Client: The target is a phage integrase SAM-like domain-containing protein from Parabacteroides, perhaps a single domain of it. Target sequence: MDEKDLVEGIREYISLLQKEGRYSSAKSYQDAMNSFIRYSGTDRIPYTYINKDTLRRYEAYLLEKGCMRNTVSTYIRRLRCIY
The binder is a minibinder of 94 residues. Starting sequence: NTEDFIFDPDQERELLRRIRRAVENGNDVTITASEADLDQALVLVWAVGVFAQQAKRRAIATLIVDGASVTLTATEIINTDSFEIKERIRRAQQ

In silico complex, binder last:
Amino acid sequence: MDEKDLVEGIREYISLLQKEGRYSSAKSYQDAMNSFIRYSGTDRIPYTYINKDTLRRYEAYLLEKGCMRNTVSTYIRRLRCIY
Amino acid sequence: NTEDFIFDPDQERELLRRIRRAVENGNDVTITASEADLDQALVLVWAVGVFAQQAKRRAIATLIVDGASVTLTATEIINTDSFEIKERIRRAQQ
């Protein structure tokens, strides 16, 4: 049985938050998920792909495309909460 | 048909219920908000996409922020993020 990937984990958490009526939190995770999928070019991302170096490169990507630092911090924090 | 909503931070749950009904009925949705309420209003825009997916409907959301307008399909809403939507609003304001 294959290990669950990052996107599957995030989608499950988003579903849980929606069922609890926590729509703002659910949206925050969806924003982070969609941004990272766009960065990586795939929606199949092993949990082992996430590490300090990967997140540092992702952070640089976000800053390069013009994301404000508060947005970057939020997106990184949401990914860290899942893995 | 299009149903028009004015964002009110004190009525988010009621607005979400009304938006769900509108999307389930096959209506497009317009949400008008101030710049100050933009982050909270984006939750409602996102909800249009989610509700459309759940109901297997094609829905279009138009977000109006202090006169600037951005129109998004349900597919765009589900696959985007708040940064991208804000960039589209910024470009519409030029």
Where on the target does it sit?

Consultant: Mostly on helices. The target's site runs from Ile14 and Gln18 through Tyr23, Lys27, Gln30, Asp31 and Asn34 to Arg38, with Lys65 and Tyr75 further along and a loop at Gly66 and Cys67. It mixes charged and polar groups with a few greasy or aromatic patches. On the binder, helix 2 brings Val43 and Trp46, the end of helix 3 and the loop after it bring Ile78 to Asp81, and helix 4 brings Ser82, Phe83 and Glu84. No laboratory data stand behind any of this: the structures and the binding effects alike are computed predictions.

Client: Take helix 2 first, with two changes together: Leu42 to Tyr and Val50 to Leu. In the starting design Leu42 only grazes the target's Lys27, and Val50 only grazes its Gln18.

Consultant: This variant ranks far lower, so the starting design remains the parent sequence. The model no longer settles on a dependable placement, so there are no new contacts to read. Both new side chains are larger, and extra bulk may be hard to fit here, but the pair doesn't show which change matters more.

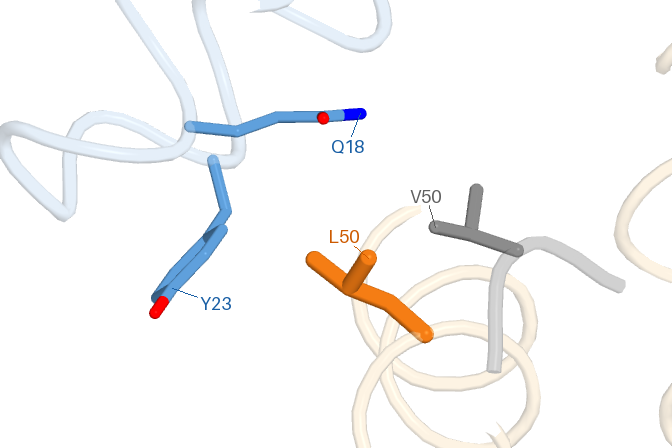
Val50 to Leu in close-up, with the old side chain gray, the new one orange and the target's Gln18 and Tyr23 blue. Throughout, dashed lines are the polar contacts of just the one model drawn; some don't hold up in repeat predictions, and the text doesn't count them.

Client: On helix 3, what about Ile77 to Phe? Ile77 has only a marginal contact with the target's Gln30.

Consultant: Predicted binding is strongly reduced, and the parent sequence stands. Again the binder has no reliable modelled position. Phe is bulkier than Ile and may not be accommodated, though so slight an original contact doesn't explain the size of the drop.

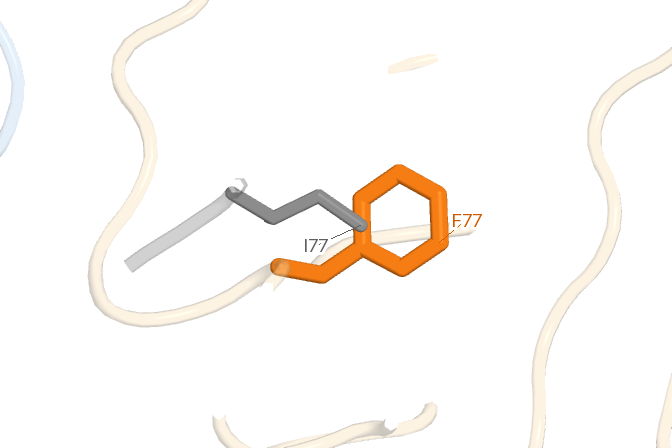
Ile77 to Phe in close-up; no target residue lies close enough to be drawn.

Client: Next, Val43 to His on helix 2 together with Glu84 to Asp on helix 4. Val43 rests against the target's Tyr23, Ser24 and Lys27. Glu84 lies against Arg38 and forms salt bridges with both Arg38 and Lys65.

Consultant: The parent sequence keeps its place, because this variant ranks far lower and its docking is unresolved. One change swaps a greasy side chain for a polar one, and the other shortens an acid that reaches two basic residues. Either could hurt, and this pair can't separate them.

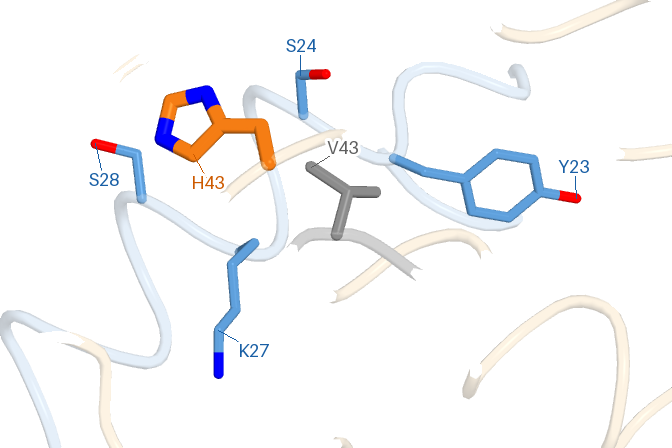
Val43 to His in close-up, with the target's Tyr23, Ser24, Lys27 and Ser28.

Client: Ser82 opens helix 4. It hydrogen-bonds to the target's Lys27 and Asp31, and its backbone also bonds to Asp31. What does Ser82 to Lys do?

Consultant: It ranks far higher, and it becomes the parent sequence. The backbone bond to Asp31 stays and a backbone bond to the target's Tyr75 appears, while the bond to Lys27 is gone. A positive side chain may suit the neighbourhood of the acidic Asp31, but no salt bridge is modelled, so the contacts explain the gain only in part.

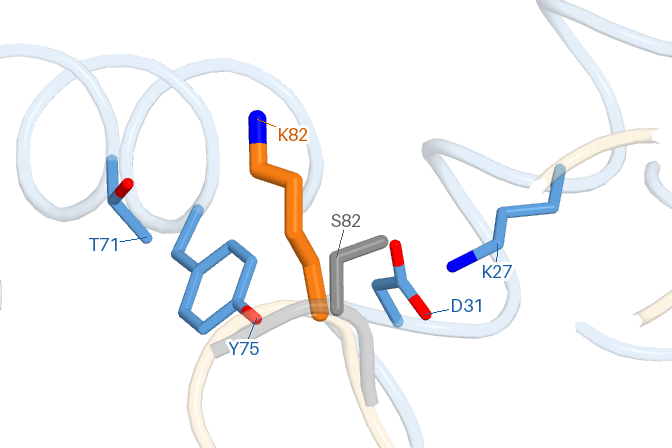
Ser82 to Lys in close-up, with the target's Lys27, Asp31, Thr71 and Tyr75.

Client: One position earlier, in the loop, Asp81 lies against the target's Asp31 and Tyr75, hydrogen-bonds to Tyr75 and forms a salt bridge with Arg38. Consider Asp81 to Asn.

Consultant: Predicted binding is greatly reduced, and Lys82 stays in a parent sequence that is otherwise untouched. No trustworthy pose emerges. Asn is nearly the same size as Asp but carries no charge, so the likely loss is the salt bridge to Arg38.

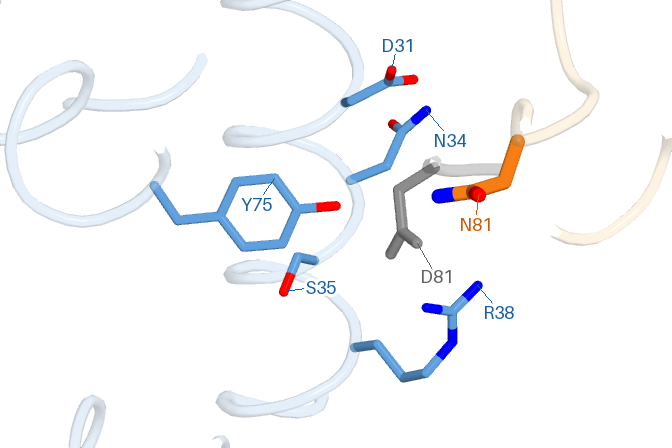
Asp81 to Asn in close-up, with the target's Asp31, Asn34, Ser35, Arg38 and Tyr75.

Client: Suppose the same Asp81 becomes Trp, while Val50, which just brushes the target's Gln18, becomes Asp.

Consultant: That variant ranks far lower too, and the parent sequence is kept. The model can't place it with any certainty. Trp also lacks the negative charge that faces Arg38, which fits the result with Asn. What Val50 to Asp adds to the damage can't be told from this pair.

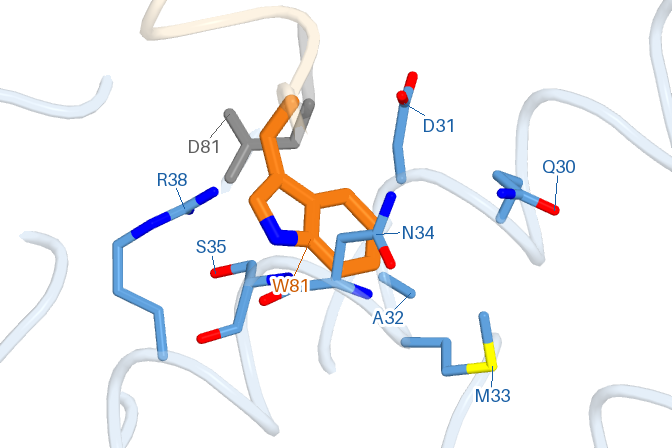
Asp81 to Trp in close-up, laid onto the earlier design's pose, with the target's Gln30, Asp31, Ala32, Met33, Asn34, Ser35 and Arg38.

Client: Now Arg20 to Gln on helix 1, joined with Glu84 to His. Arg20 touches the target's Tyr23 lightly. In the current parent, Glu84 lies against Arg38 and forms a salt bridge with Lys65.

Consultant: Predicted binding falls a long way, so the parent sequence carries on. Here a pose does exist: His84 still rests on Arg38 but has no salt bridge, and Gln20 has no lasting contact with the target. The binder also loses Asp81's salt bridge to Arg38 and the backbone bonds from Asn79 and Thr80. Losing the acid at 84 is a plausible cause, though Arg20 to Gln may contribute.

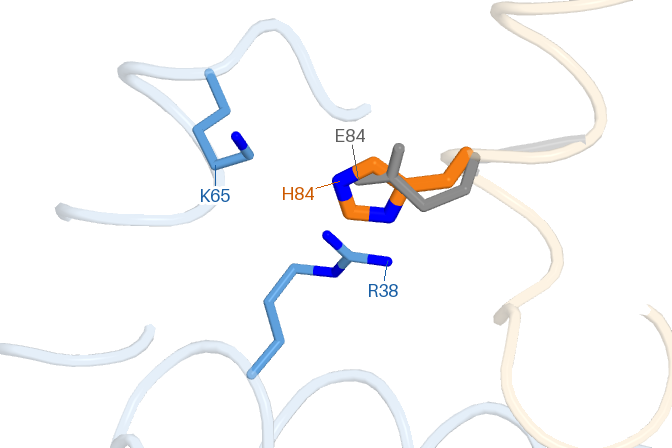
Glu84 to His in close-up, with the target's Arg38 and Lys65.

Client: Phe83, also on helix 4, covers the target's Lys65, Gly66 and Cys67. What if Phe83 becomes Met?

Consultant: It ranks far lower, and Phe83 remains in the parent sequence. The modelled complex loses its definite arrangement. Met is greasy as well, so greasiness alone seems not to be enough; the flat aromatic ring may be what suits this patch.

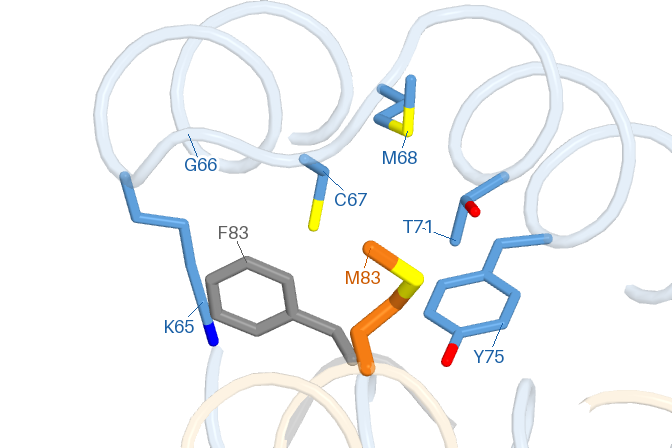
Phe83 to Met in close-up, laid onto the earlier design's pose, with the target's Lys65, Gly66, Cys67, Met68, Thr71 and Tyr75.

Client: Then Phe83 to Glu, together with Lys82 back to Ser. Lys82 has backbone bonds to the target's Asp31 and Tyr75.

Consultant: Predicted binding is much reduced, and the parent sequence is unchanged. No credible pose is found. Ser82 already ranks far below Lys82 in an otherwise identical sequence, so some loss is expected from that change. Glu could in principle pair with Lys65, but it gives up the aromatic ring, and its own share of the drop isn't isolated.

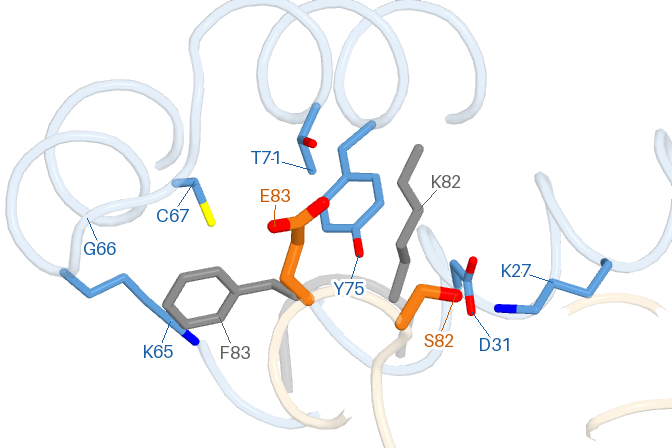
Lys82 to Ser and Phe83 to Glu in close-up, laid onto the earlier design's pose, with the target's Lys27, Asp31, Lys65, Gly66, Cys67, Thr71 and Tyr75.

Client: Back to Val50 by itself, with its slight contact to the target's Gln18. What follows from Val50 to Ser?

Consultant: The variant ranks far lower, despite a new hydrogen bond between Ser50 and Gln18. The parent sequence therefore keeps Val50. Elsewhere, the salt bridges from Asp81 to Arg38 and from Glu84 to Lys65 disappear. Ser is smaller and more polar than Val, and one added hydrogen bond apparently doesn't make up for that.

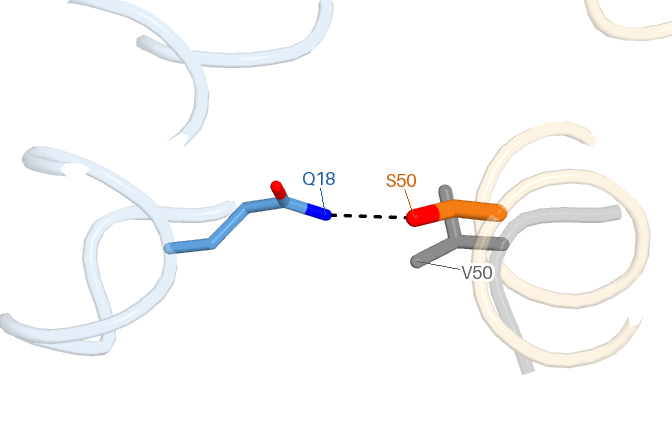
Val50 to Ser in close-up, with the target's Gln18.

Client: Glu84 to Asp appeared earlier beside another change. How does it do alone, given that Glu84 lies against Arg38 and pairs with Lys65?

Consultant: Predicted binding drops sharply even so, and Glu84 stays in the parent sequence. Asp84 forms a salt bridge with Arg38, but the one with Lys65 is lost, as is the packing against Arg38. The charge is the same and the side chain is shorter, so reach is the likely problem.

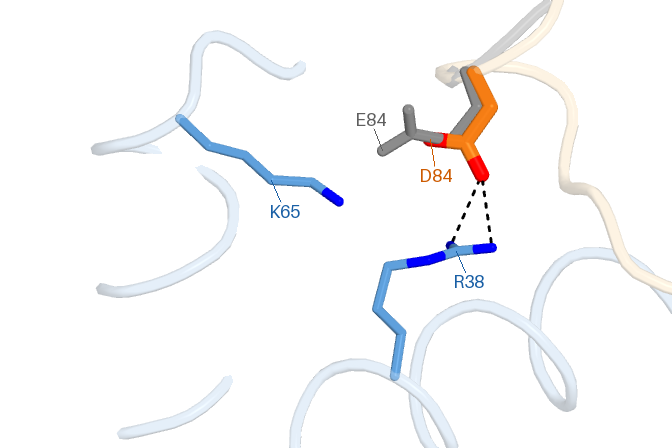
Glu84 to Asp in close-up, with the target's Arg38 and Lys65.

Client: Gln54 sits further along helix 2 and grazes the target's Gln18. Try Gln54 to Met.

Consultant: It ranks far lower, leaving the parent sequence in place. Met54 has no steady contact with the target. Trading a polar side chain for a greasy one beside Gln18 may be unfavourable, but the contacts don't account for so large a fall.

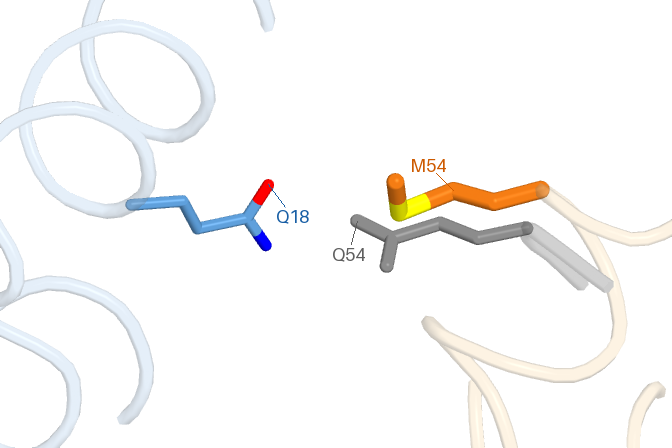
Gln54 to Met in close-up, with the target's Gln18.

Client: Trp46 on helix 2 spreads over the target's Gln18, Tyr23, Ala26, Lys27 and Gln30. What if Trp46 becomes Gln while Glu84, with its salt bridge to Lys65, becomes Trp?

Consultant: Predicted binding is far weaker, and neither change is adopted into the parent sequence. The binder can't be positioned with confidence. One change removes a broad aromatic surface and the other removes a negative charge facing basic residues. Both losses are plausible causes, and they can't be divided here.

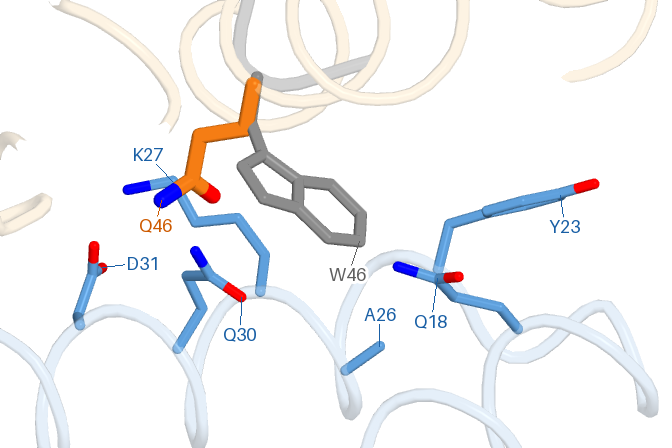
Trp46 to Gln in close-up, laid onto the earlier design's pose, with the target's Gln18, Tyr23, Ala26, Lys27, Gln30 and Asp31.

Client: And Phe83 to Arg, at the residue covering the target's Lys65, Gly66 and Cys67?

Consultant: This one ranks far lower, so the parent sequence holds on to Phe83. The model offers no dependable pose. Arg lacks the aromatic ring and also brings a positive charge close to the positive Lys65, which probably repels it.

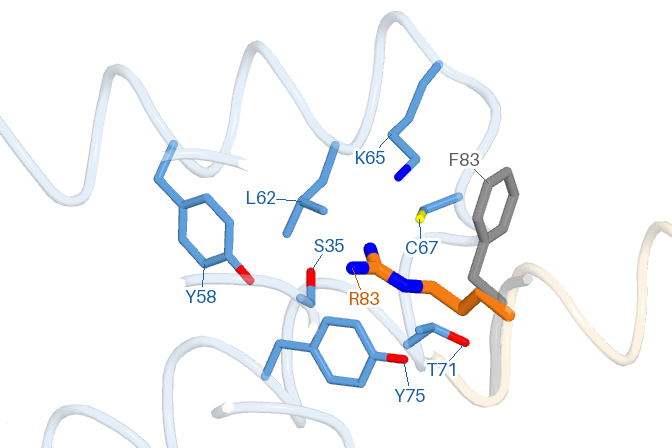
Phe83 to Arg in close-up, laid onto the earlier design's pose, with the target's Ser35, Tyr58, Leu62, Lys65, Cys67, Thr71 and Tyr75.

Client: At the end of helix 3, take Ile78 to Met with Asn79 to Ser. Both residues meet the target through their backbones: Ile78 bonds to Gln30 and Asn34, and Asn79 to Arg38.

Consultant: Predicted binding is improved, and both changes enter the parent sequence. Met78 keeps the backbone bond to Asn34 but not the one to Gln30, and Ser79 keeps its bond to Arg38. The listed contacts therefore don't explain the gain. Since the backbone does the bonding, these side chains may simply be freer to vary. The two changes aren't separated.

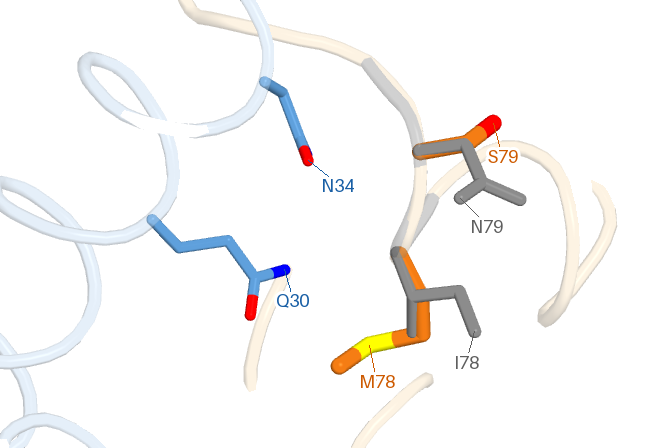
Ile78 to Met and Asn79 to Ser in close-up, with the target's Gln30 and Asn34.

Client: Return to Trp46, which in this parent also hydrogen-bonds to the target's Gln30 besides its broad packing. What about Trp46 to Tyr?

Consultant: It ranks higher, and Tyr46 joins the parent sequence. Tyr46 hydrogen-bonds to both Gln18 and Gln30 and still lies against Ala26, Lys27 and Gln30, though its packing on Tyr23 is lost. Asp81 also comes to rest against the target's Ser35. A likely reason is that Tyr keeps an aromatic ring and adds a hydroxyl, which suits a spot flanked by two glutamines.

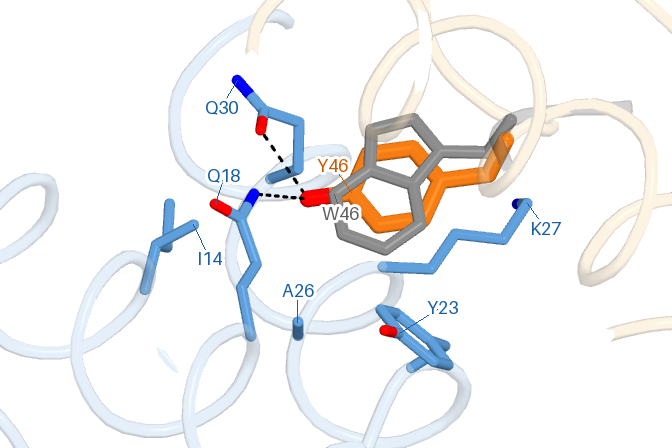
Trp46 to Tyr in close-up, with the target's Ile14, Gln18, Tyr23, Ala26, Lys27 and Gln30.

Client: Does the same position accept a purely greasy side chain, Tyr46 to Leu? Tyr46 now holds those hydrogen bonds to Gln18 and Gln30.

Consultant: Predicted binding is heavily reduced, and the parent sequence keeps Tyr46. Leu46 touches only Ser24 and Lys27, and the whole binder shifts. Ala47 and Val50 now meet the target's Tyr23, but Arg20's hydrogen bond to Tyr23 and Thr80's backbone bond to Asn34 are lost. Leu has neither ring nor hydroxyl, which probably explains why the two glutamines are left unsatisfied.

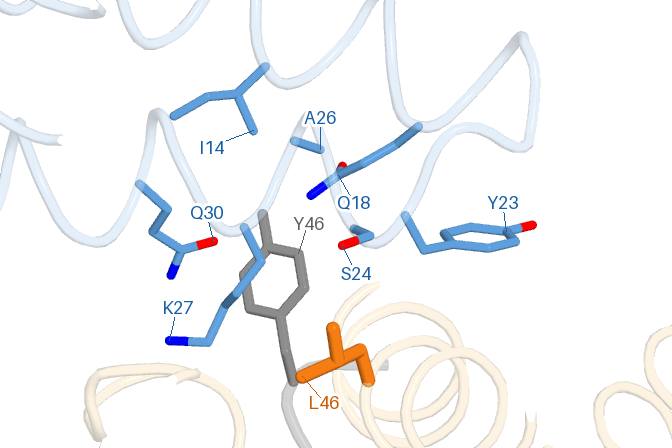
Tyr46 to Leu in close-up, with the target's Ile14, Gln18, Tyr23, Ser24, Ala26, Lys27 and Gln30.

Client: Which sequence is the overall best, and how does it compare with the start?

Consultant: It is the parent sequence as it now stands, with Tyr46, Met78, Ser79 and Lys82. It ranks far higher than the starting design, and its modelled interface is confident. Final sequence: NTEDFIFDPDQERELLRRIRRAVENGNDVTITASEADLDQALVLVYAVGVFAQQAKRRAIATLIVDGASVTLTATEIMSTDKFEIKERIRRAQQ

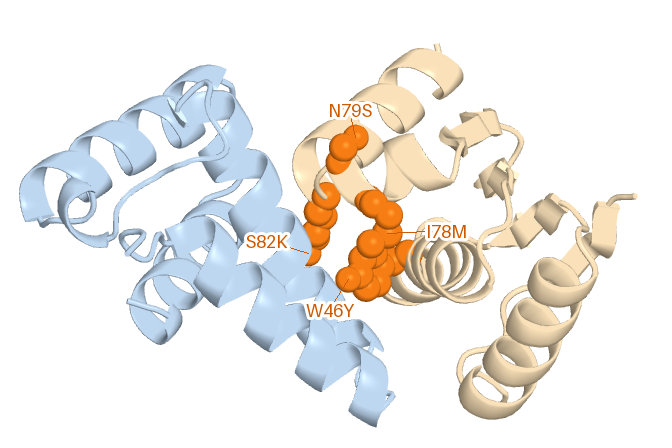
The whole final complex, with the target pale blue, the binder pale orange and the side chains that differ from the start shown as orange spheres.

Client: What, then, does this target want from a binder?

Consultant: The predictions favor an aromatic side chain with a hydroxyl at 46, between the target's Gln18 and Gln30: Tyr ranks above Trp, and Leu falls far behind. At 83 they favor Phe over Lys65, Gly66 and Cys67. Met and Arg each fail there alone, and Glu fails in company with another change.

Acids belong opposite the basic residues. Asp81 is best left alone, since even Asn costs a great deal; in the final model it packs on Asp31, Ser35 and Tyr75 and bonds to Tyr75. Glu84 pairs with Arg38, and the shorter Asp is no substitute. At 82, Lys is strongly preferred to Ser, for reasons the contacts only partly show.

Around the target's Tyr23 and Gln18, the small greasy residues Val43 and Val50 look worth keeping. Ser at 50 fails on its own, while the evidence against His at 43 comes only from a pair. Ile77 and Gln54 also look sensitive, despite their faint contacts.

Positions 78 and 79 work through their backbones, and Met with Ser is favored there as a pair. The things to avoid are losing the acids that face Arg38 and Lys65, putting a positive charge at 83, and assuming that one new hydrogen bond will pay for a disturbed interface.